# A minibinder for a YdhG-like domain-containing protein

Target, a YdhG-like domain-containing protein: MGKSVHDLLYDIRQLGEMQFRIIEAVRAVTMETIAPLEEEVKYGGILFTSGVQFGGVFAYKEHVSVEFSQGAKLDDRYGLLEGTGKGRRHLKLRSLSDISAKKLAFYLPLALQAARNCA

Starting minibinder, 72 residues: VLRKLSTAELRILLEDRIQFIENEEEFEDFLLYFEDMYADGDDEDFEEYKKRARNIAKEVYKKKKKKKKKKQ

Here is the predicted structure of the unmutated complex.
């Protein structure tokens, strides 16, 4: 059995209080936006699943990254997604206000739909 | 604007990401997941970039294992 979300968050808080607060807020927005939502600790972060894995959230020393498994296929009308892979894209969040400013709640359901269309 | 990261930038990013990886099985899964982030380049420069990133990830993980062994 791998590390729990609780145990990972404890370690992330030791990395930085801001990263911890951003990840907690990302989780809250994701839970509010996507139902049902399952979380699993993998790849050093938290993966999000709703019938299919569609994204995840990862802490770095200077930012938090929300990744979308099929971000390349969603309607990126705001042009805020970053990344060069075949499918994966991400949002870099450096503050709590970035969650709203970078339109996280807009992208989440599109990311899930894109992942379901590829499953 | 998307760009290839320098060796120093890659090391910092990979150190941040790998610090939460706990064992070799998880690290091997991470390598496959990480390489998918950079999978869509089709020129020779991207293949060298991916190879360099993989090698740096292995160095970072090996260094992390040494630190853990010393603290035992």
């Amino acid at each position: 059995m791998g590390k729990s979300v609780h145990d990972l968050l404890y370690d992330i808080r030791q990395l930085g209080e801001m990263q911890f607060r951003i990840i907690e807020a990302v989780r809250a927005v994701t839970m509010e936006t996507i139902a049902p939502l399952e979380e699993e600790v993998k790849y050093g972060g938290i993966l999000f699943t709703s019938g299919v894995q569609f994204g995840g959230v990862f802490a770095y020393k200077e930012h938090v990254s929300v990744e979308f498994s099929q971000g390349a296929k969603l309607d990126d009308r705001y042009g805020l997604l970053e990344g060069t892979g075949k499918g994966r894209r991400h949002l870099k969040l450096r503050s709590l206000s970035d969650i709203s400013a970078k339109k996280l709640a807009f992208y989440l359901p599109l990311a899930l739909q894109a992942a379901r269309n590829c499953a | 604007v998307l760009r290839k990261l320098s060796t120093a930038e890659l090391r910092i990013l990979l150190e941040d990401r790998i610090q939460f990886i706990e064992n070799e099985e998880e690290f091997e899964d991470f390598l496959l997941y990480f390489e998918d982030m950079y999978a869509d380049g089709d020129d020779e420069d991207f293949e060298e970039y991916k190879k360099r990133a993989r090698n740096i990830a292995k160095e970072v993980y090996k260094k992390k294992k040494k630190k853990k062994k010393k603290k035992q």

The target's site includes a helix bearing Leu8, Asp11, Ile12 and Leu15, strand residues Phe58 and Glu67, and loops carrying Tyr43, Tyr60, Lys61 and the stretch from Thr84 to Arg88. All structures and changes in binding here come from prediction, not experiment.

Every replacement is in the binder. Each design is compared with its parent, the best design so far, and its replacements carry forward only if it ranks better.

## Helix 2 and the end of helix 1

What does Tyr33Ile+Asp40Asn+Ala57Gly do? Tyr33 lies against target Tyr43, Phe58 and Arg88 and hydrogen-bonds to target Glu67. Loop residue Asp40 meets target Gly85 and Lys86, while Ala57 in helix 3 makes no lasting contact. The design ranks worse, with no reliable placement on the target. Losing the tyrosine's ring and hydroxyl may matter, but glycine could also loosen helix 3.

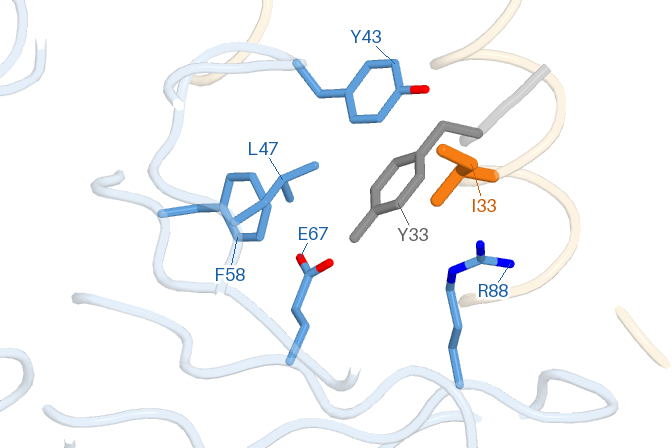
Tyr33Ile near target Tyr43, Phe58, Glu67 and Arg88, with the old side chain gray, the new one orange and target residues blue. Dashes in these pictures mark polar contacts in a single prediction; the text goes by what most predictions agree on, which may be fewer bonds.

What about Gln19Arg, where the helix 1 glutamine only grazes target Leu15? This ranks better and becomes the parent. Arg19 rests against that leucine, probably because its longer chain offers more nonpolar surface.

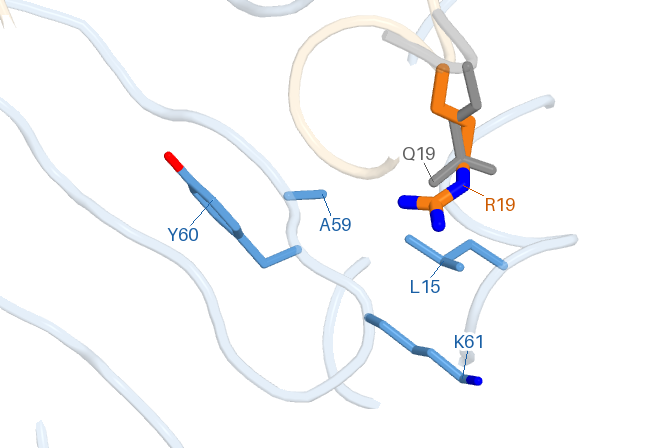
Gln19Arg beside target Leu15 and Tyr60.

How does Leu13Tyr+Glu22Asp+Tyr33Glu fare? Leu13 touches target Tyr60, Glu22 forms a salt bridge with target Lys3, and Tyr33 bonds to target Glu67 and Arg88. It ranks far worse, and its position is uncertain. A carboxylate facing target Glu67 could be repelled, though the other replacements may contribute.

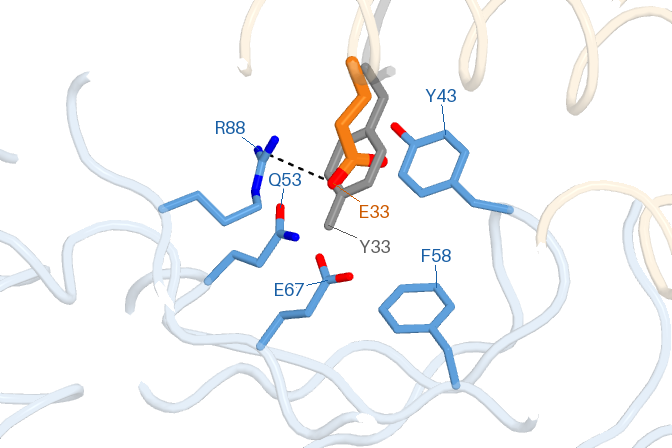
Tyr33Glu near target Tyr43, Glu67 and Arg88.

What comes of Thr7Ala+Met37Glu+Tyr38His? Of the old residues, only Met37 in helix 2 keeps contact, leaning on target Arg88. The design ranks better, and all three replacements carry forward. Glu37 makes a salt bridge with that arginine and hydrogen-bonds to the target backbone from Lys86 to Arg88. With Ala7 and His38 off the interface, Glu37 is the likeliest cause, though it is not tested alone.

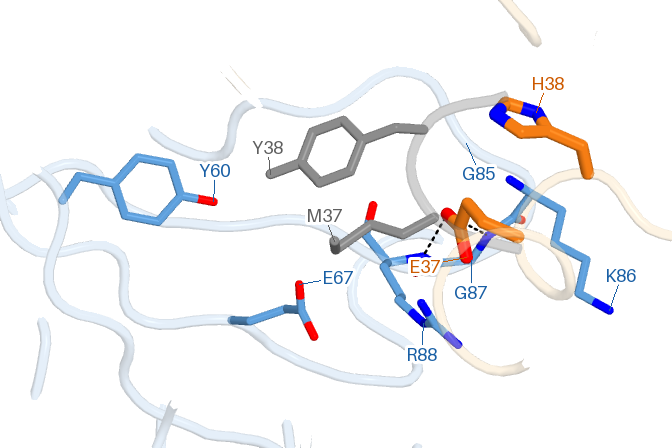
Met37Glu+Tyr38His with target Gly85, Lys86, Gly87 and Arg88.

And Asp16Gln+Phe34Glu? Asp16 touches target Tyr60 and hydrogen-bonds to the backbone of target Lys61, while Phe34 brushes target Arg88. The pair ranks worse. Gln16 keeps the bond and Glu34 gains a salt bridge with target Arg88, so these contacts do not explain the decline. Arg19's separation from target Leu15 may play a part.

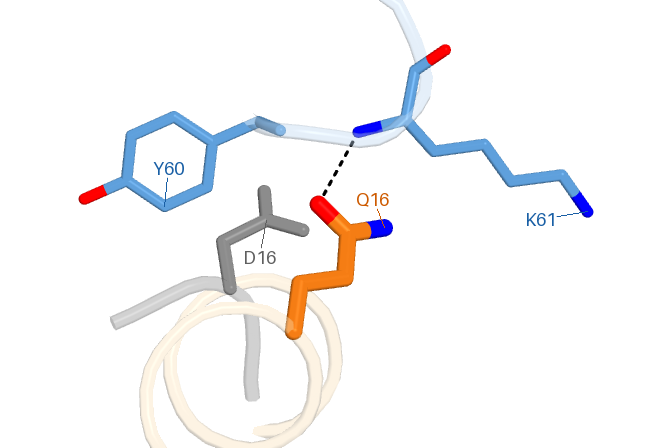
Asp16Gln beside target Tyr60 and Lys61.

What happens with Tyr33Leu alone, at the ring that meets target Tyr43, Glu67 and Arg88? The design ranks far worse and cannot be placed with confidence. Leucine has neither a flat ring nor a hydroxyl for target Glu67, which suggests that hydrophobicity alone is insufficient here.

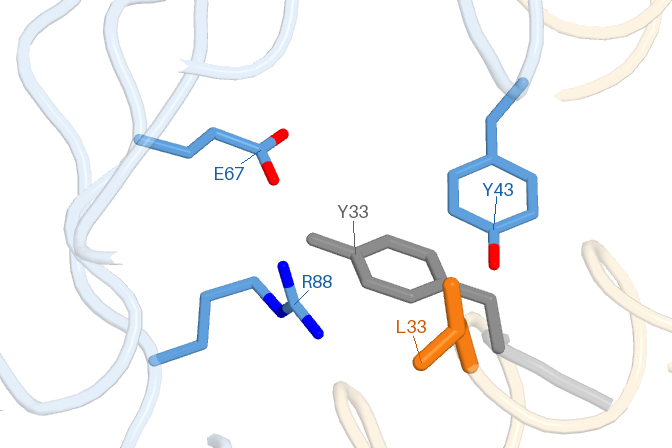
Tyr33Leu among target Tyr43, Glu67 and Arg88.

## Helix 1 and its flanking loops

Where does Val1Thr+Asp16Asn+Arg19Glu lead? Val1 skims target Thr84, Asp16 bonds to the backbone of target Lys61, and Arg19 covers target Leu15. It ranks far worse. Thr1 changes little, but Asn16 loses the bond and Glu19 leaves the leucine, so helix 1 probably sits less securely.

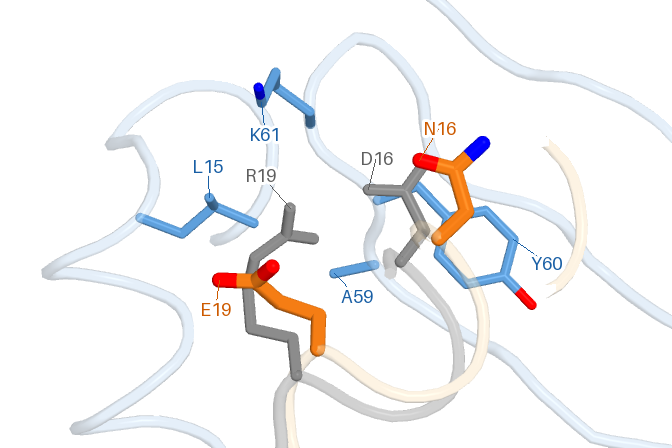
Asp16Asn+Arg19Glu near target Leu15, Tyr60 and Lys61.

What is the effect of Arg17Trp? Arg17 lies along target Phe58 and Tyr60 and forms a salt bridge with target Glu67. This design ranks far worse. Of those partners, Trp17 keeps only Tyr60, and new binder contacts with target Tyr43 apparently cannot make up for the lost charge pairing.

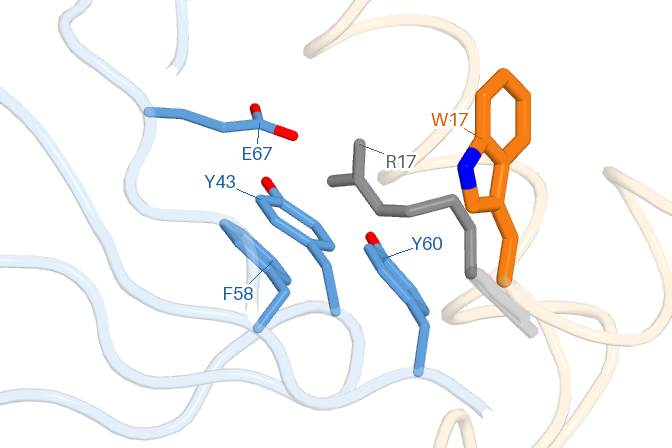
Arg17Trp among target Phe58, Tyr60 and Glu67.

How about Arg17His, with a smaller ring replacing that same salt-bridging arginine? It also ranks far worse, and no dependable binding arrangement emerges. Histidine is short and mostly neutral, so both results suggest a need for reach and positive charge.

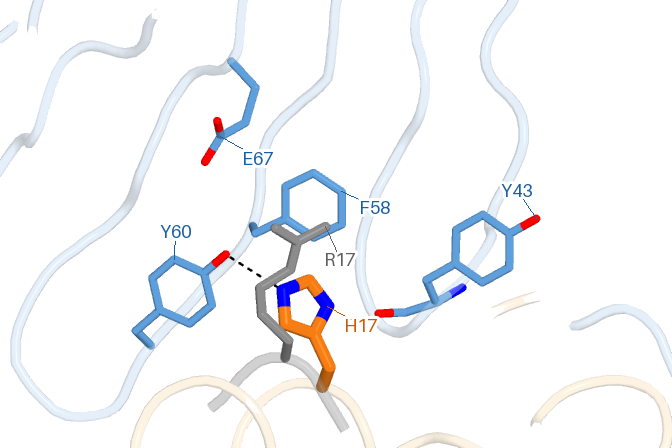
Arg17His among target Phe58, Tyr60 and Glu67.

What follows from Phe20Met? In the loop after helix 1, Phe20 nestles among target Leu8, Asp11, Ile12, Leu15 and Gly44. The design ranks far worse, its placement unresolved. Flexible methionine presumably fills this largely nonpolar patch less well than a broad, rigid ring.

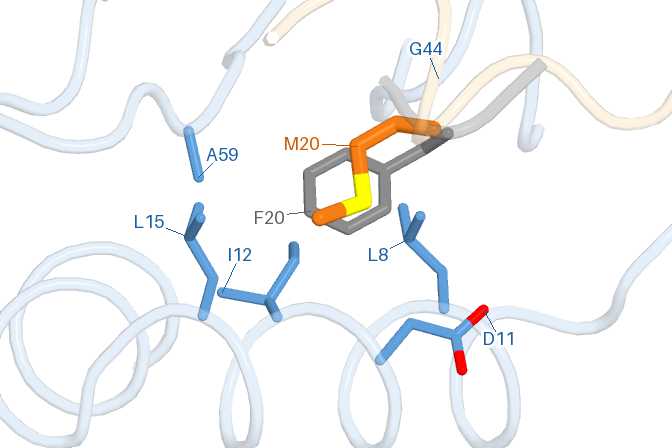
Phe20Met by target Leu8, Asp11, Ile12, Leu15 and Gly44.

What does Arg19Glu do by itself, where arginine rests on target Leu15? It ranks worse. Glu19 holds no persistent contact, consistent with this position favoring length and perhaps positive charge. The drop is smaller than with Val1Thr+Asp16Asn+Arg19Glu, implying that the other replacements there add a cost.

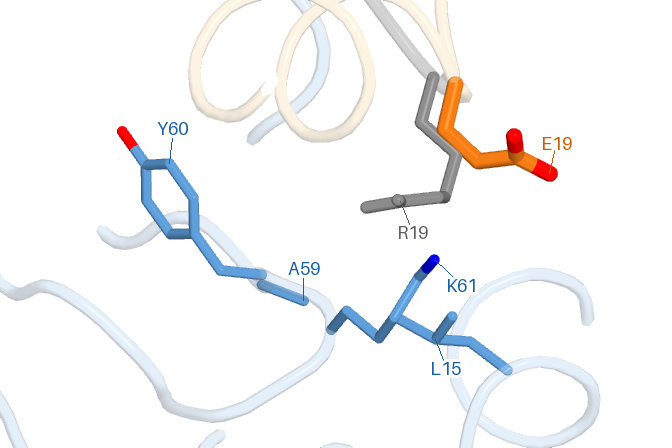
Arg19Glu near target Leu15 and Tyr60.

## Helix 2 and its neighbors

How does Asp29Glu+Tyr33Ile+Glu37Leu compare? Asp29 grazes target Tyr43, Tyr33 bonds to target Glu67, and Glu37 grips the target loop around Arg88. The combination ranks worse, and the binder shifts. Glu29 reaches target Lys42 and Tyr43, while Ile33 and Leu37 still touch target Arg88. The hydrogen bonds from positions 33 and 37 disappear, however, plausibly outweighing the gains.

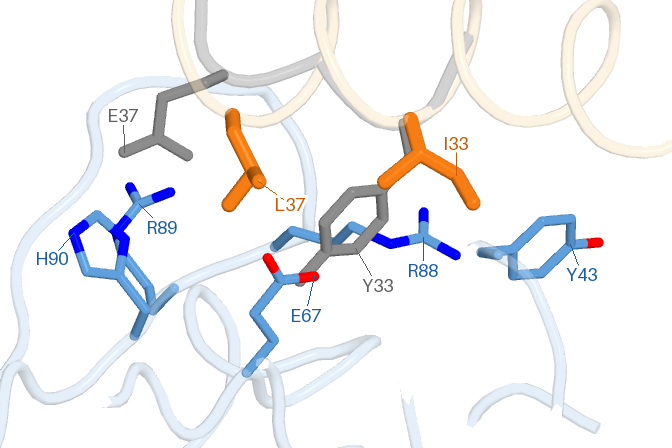
Glu37Leu+Tyr33Ile near target Tyr43, Glu67 and Arg88, with the old binder overlaid on the new pose.

What about Asp29Gln+Lys65Met? Asp29 has only its slight contact with target Tyr43, and Lys65 in helix 3 has no regular partner on the target. The design ranks better and is the new parent. Gln29 still just grazes the tyrosine and Met65 stays off the interface, so the contacts leave the gain unexplained.

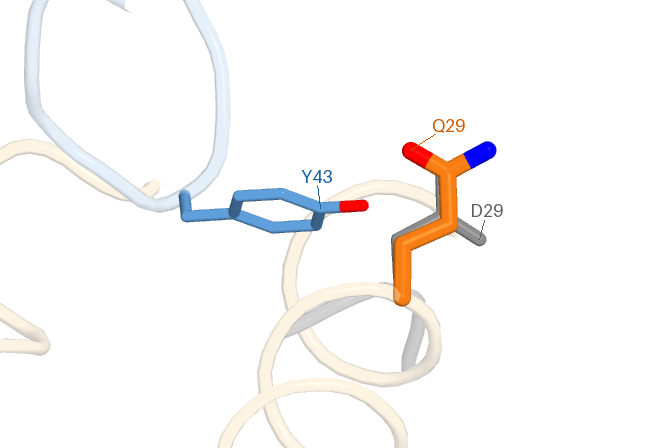
Asp29Gln beside target Tyr43.

What results from Leu10Ile+Tyr33Leu? Leu10 in helix 1 lies outside the interface, whereas Tyr33 meets target Tyr43, Glu67 and Arg88. This ranks far worse, with no trustworthy pose. Given its earlier solo result, Tyr33Leu is probably enough to account for that.

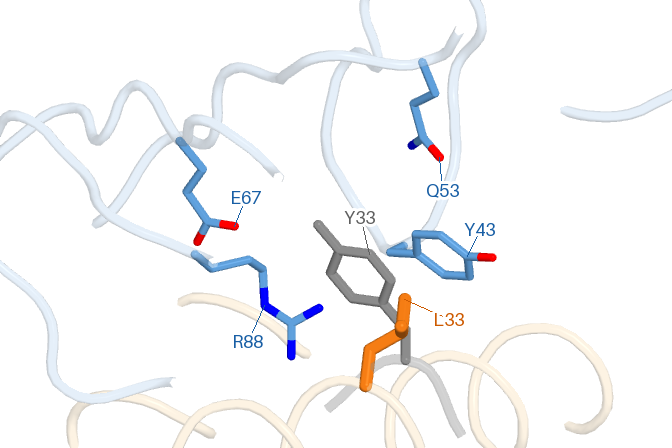
Tyr33Leu near target Tyr43, Glu67 and Arg88.

And Asp16Phe+Phe34Tyr, where Asp16 bonds to the backbone of target Lys61 and Phe34 lightly touches target Arg88? The pair ranks far worse. Phe16 spreads over target Leu15, Ala59, Tyr60 and Lys61 but loses the hydrogen bond, and Tyr34 is out of contact. Arg17's salt bridge with target Glu67 also goes, so the added bulk may disturb helix 1.

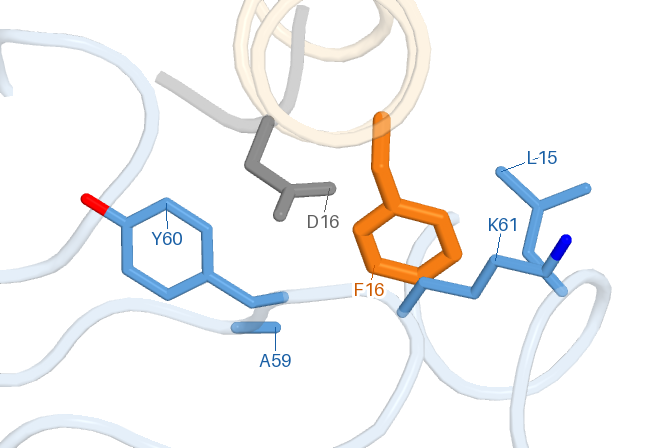
Asp16Phe among target Leu15, Ala59, Tyr60 and Lys61.

How does Leu13Asn+Tyr33Ser+Asp36Trp turn out? Leu13 leans on target Tyr60, Tyr33 bonds to target Glu67, and Asp36 forms salt bridges with target Lys86 and Arg88. It ranks far worse and finds no convincing position. Nonpolar contact, an aromatic ring and a complementary charge are removed together, so their shares cannot be separated.

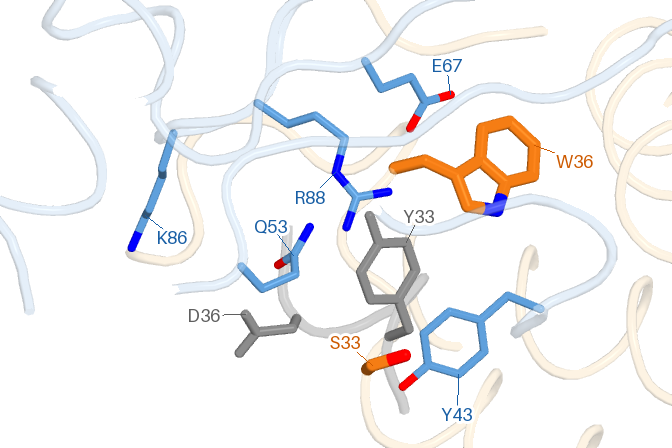
Tyr33Ser+Asp36Trp near target Tyr43, Glu67, Lys86 and Arg88.

What does Glu37Arg do, where the glutamate touches target Gly85 and bonds to the backbone of target Lys86 and Arg88? The design ranks far worse. Arg37 still touches target Arg88, but the hydrogen bonds vanish. A positive side chain likely suits this basic loop poorly.

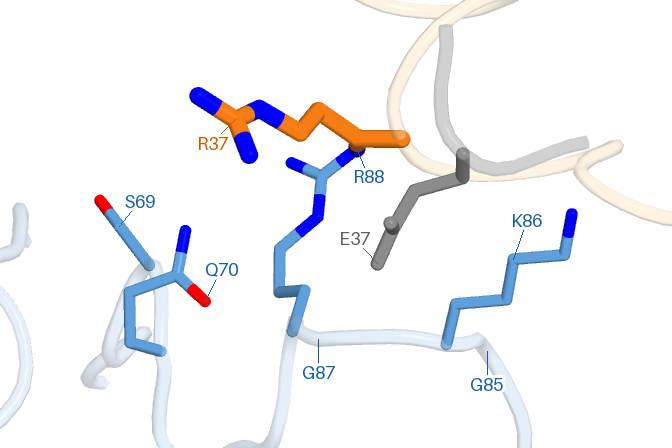
Glu37Arg by target Gly85, Lys86, Gly87 and Arg88.

## The edges of the interface

What comes of Leu10Ile+Gly41Asp, at helix 1 and loop positions that make no sustained target contact? It ranks worse. Neither new residue engages the target, yet Arg3 leaves target Thr84 and Glu37 loses its bond to the backbone of target Arg88. An indirect change in binder shape is one possible reason.

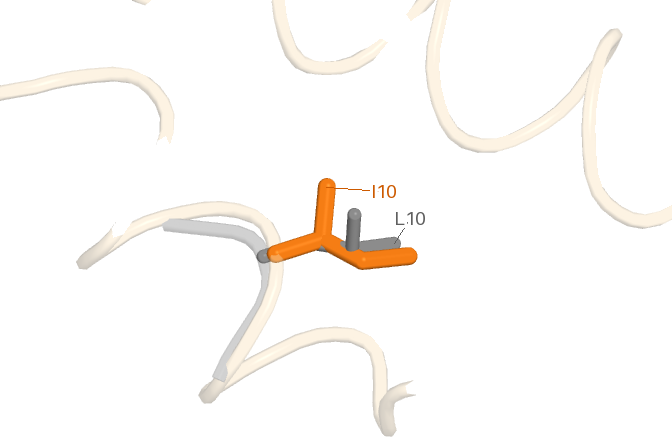
Leu10Ile, with no target residue near enough to draw.

And Arg3Lys, where the binder's N-terminal loop meets target Thr84? It ranks about the same, so the parent stays. The lysine keeps the contact, suggesting that either long, basic side chain serves.

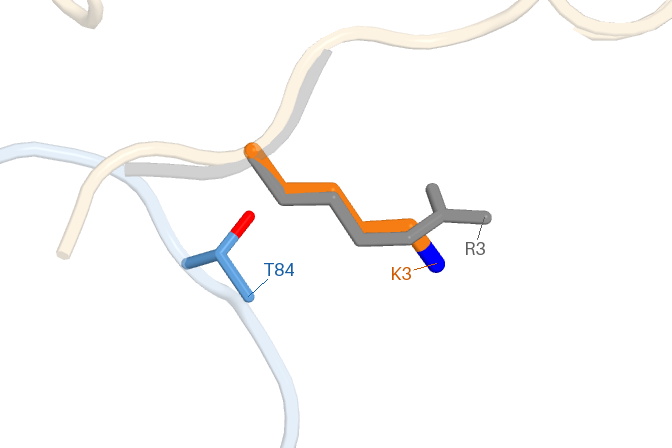
Arg3Lys beside target Thr84.

## What the target wants from a binder

The best design combines Thr7Ala+Gln19Arg+Asp29Gln+Met37Glu+Tyr38His+Lys65Met. It ranks far better than the start, and its interface is predicted with confidence.

Its sequence: VLRKLSAAELRILLEDRIRFIENEEEFEQFLLYFEDEHADGDDEDFEEYKKRARNIAKEVYKKKMKKKKKKQ

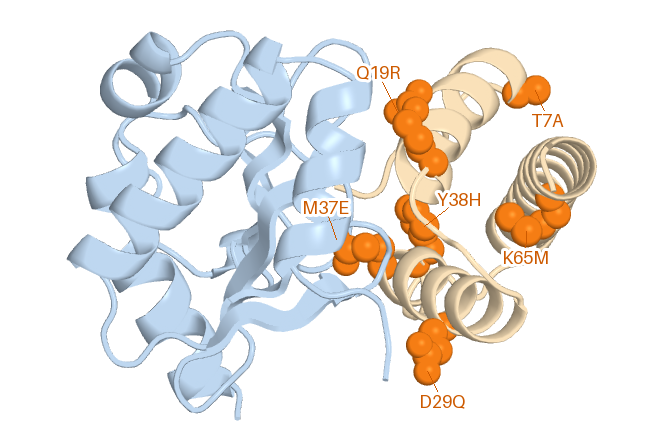
The final complex, with the target pale blue, the binder pale orange and side chains changed from the start as orange spheres.

The predictions favor phenylalanine at binder position 20 for the patch around target Leu8, Ile12 and Leu15, with arginine at 19 reaching that last leucine. Around target Glu67, they favor arginine at 17 for a salt bridge and tyrosine at 33 for a hydrogen bond and a ring against target Tyr43 and Arg88.

Glutamate at binder position 37 suits the target's basic Lys86 to Arg88 loop. Asp36 beside it and Asp16 at the target Lys61 backbone also look worth keeping, though both are only replaced in combinations.

The predictions argue against removing the rings at 20 and 33, putting rings at 17, or reversing the charges at 19 and 37. Extra contacts do not by themselves improve predicted binding, especially when they come at the cost of existing hydrogen bonds and salt bridges.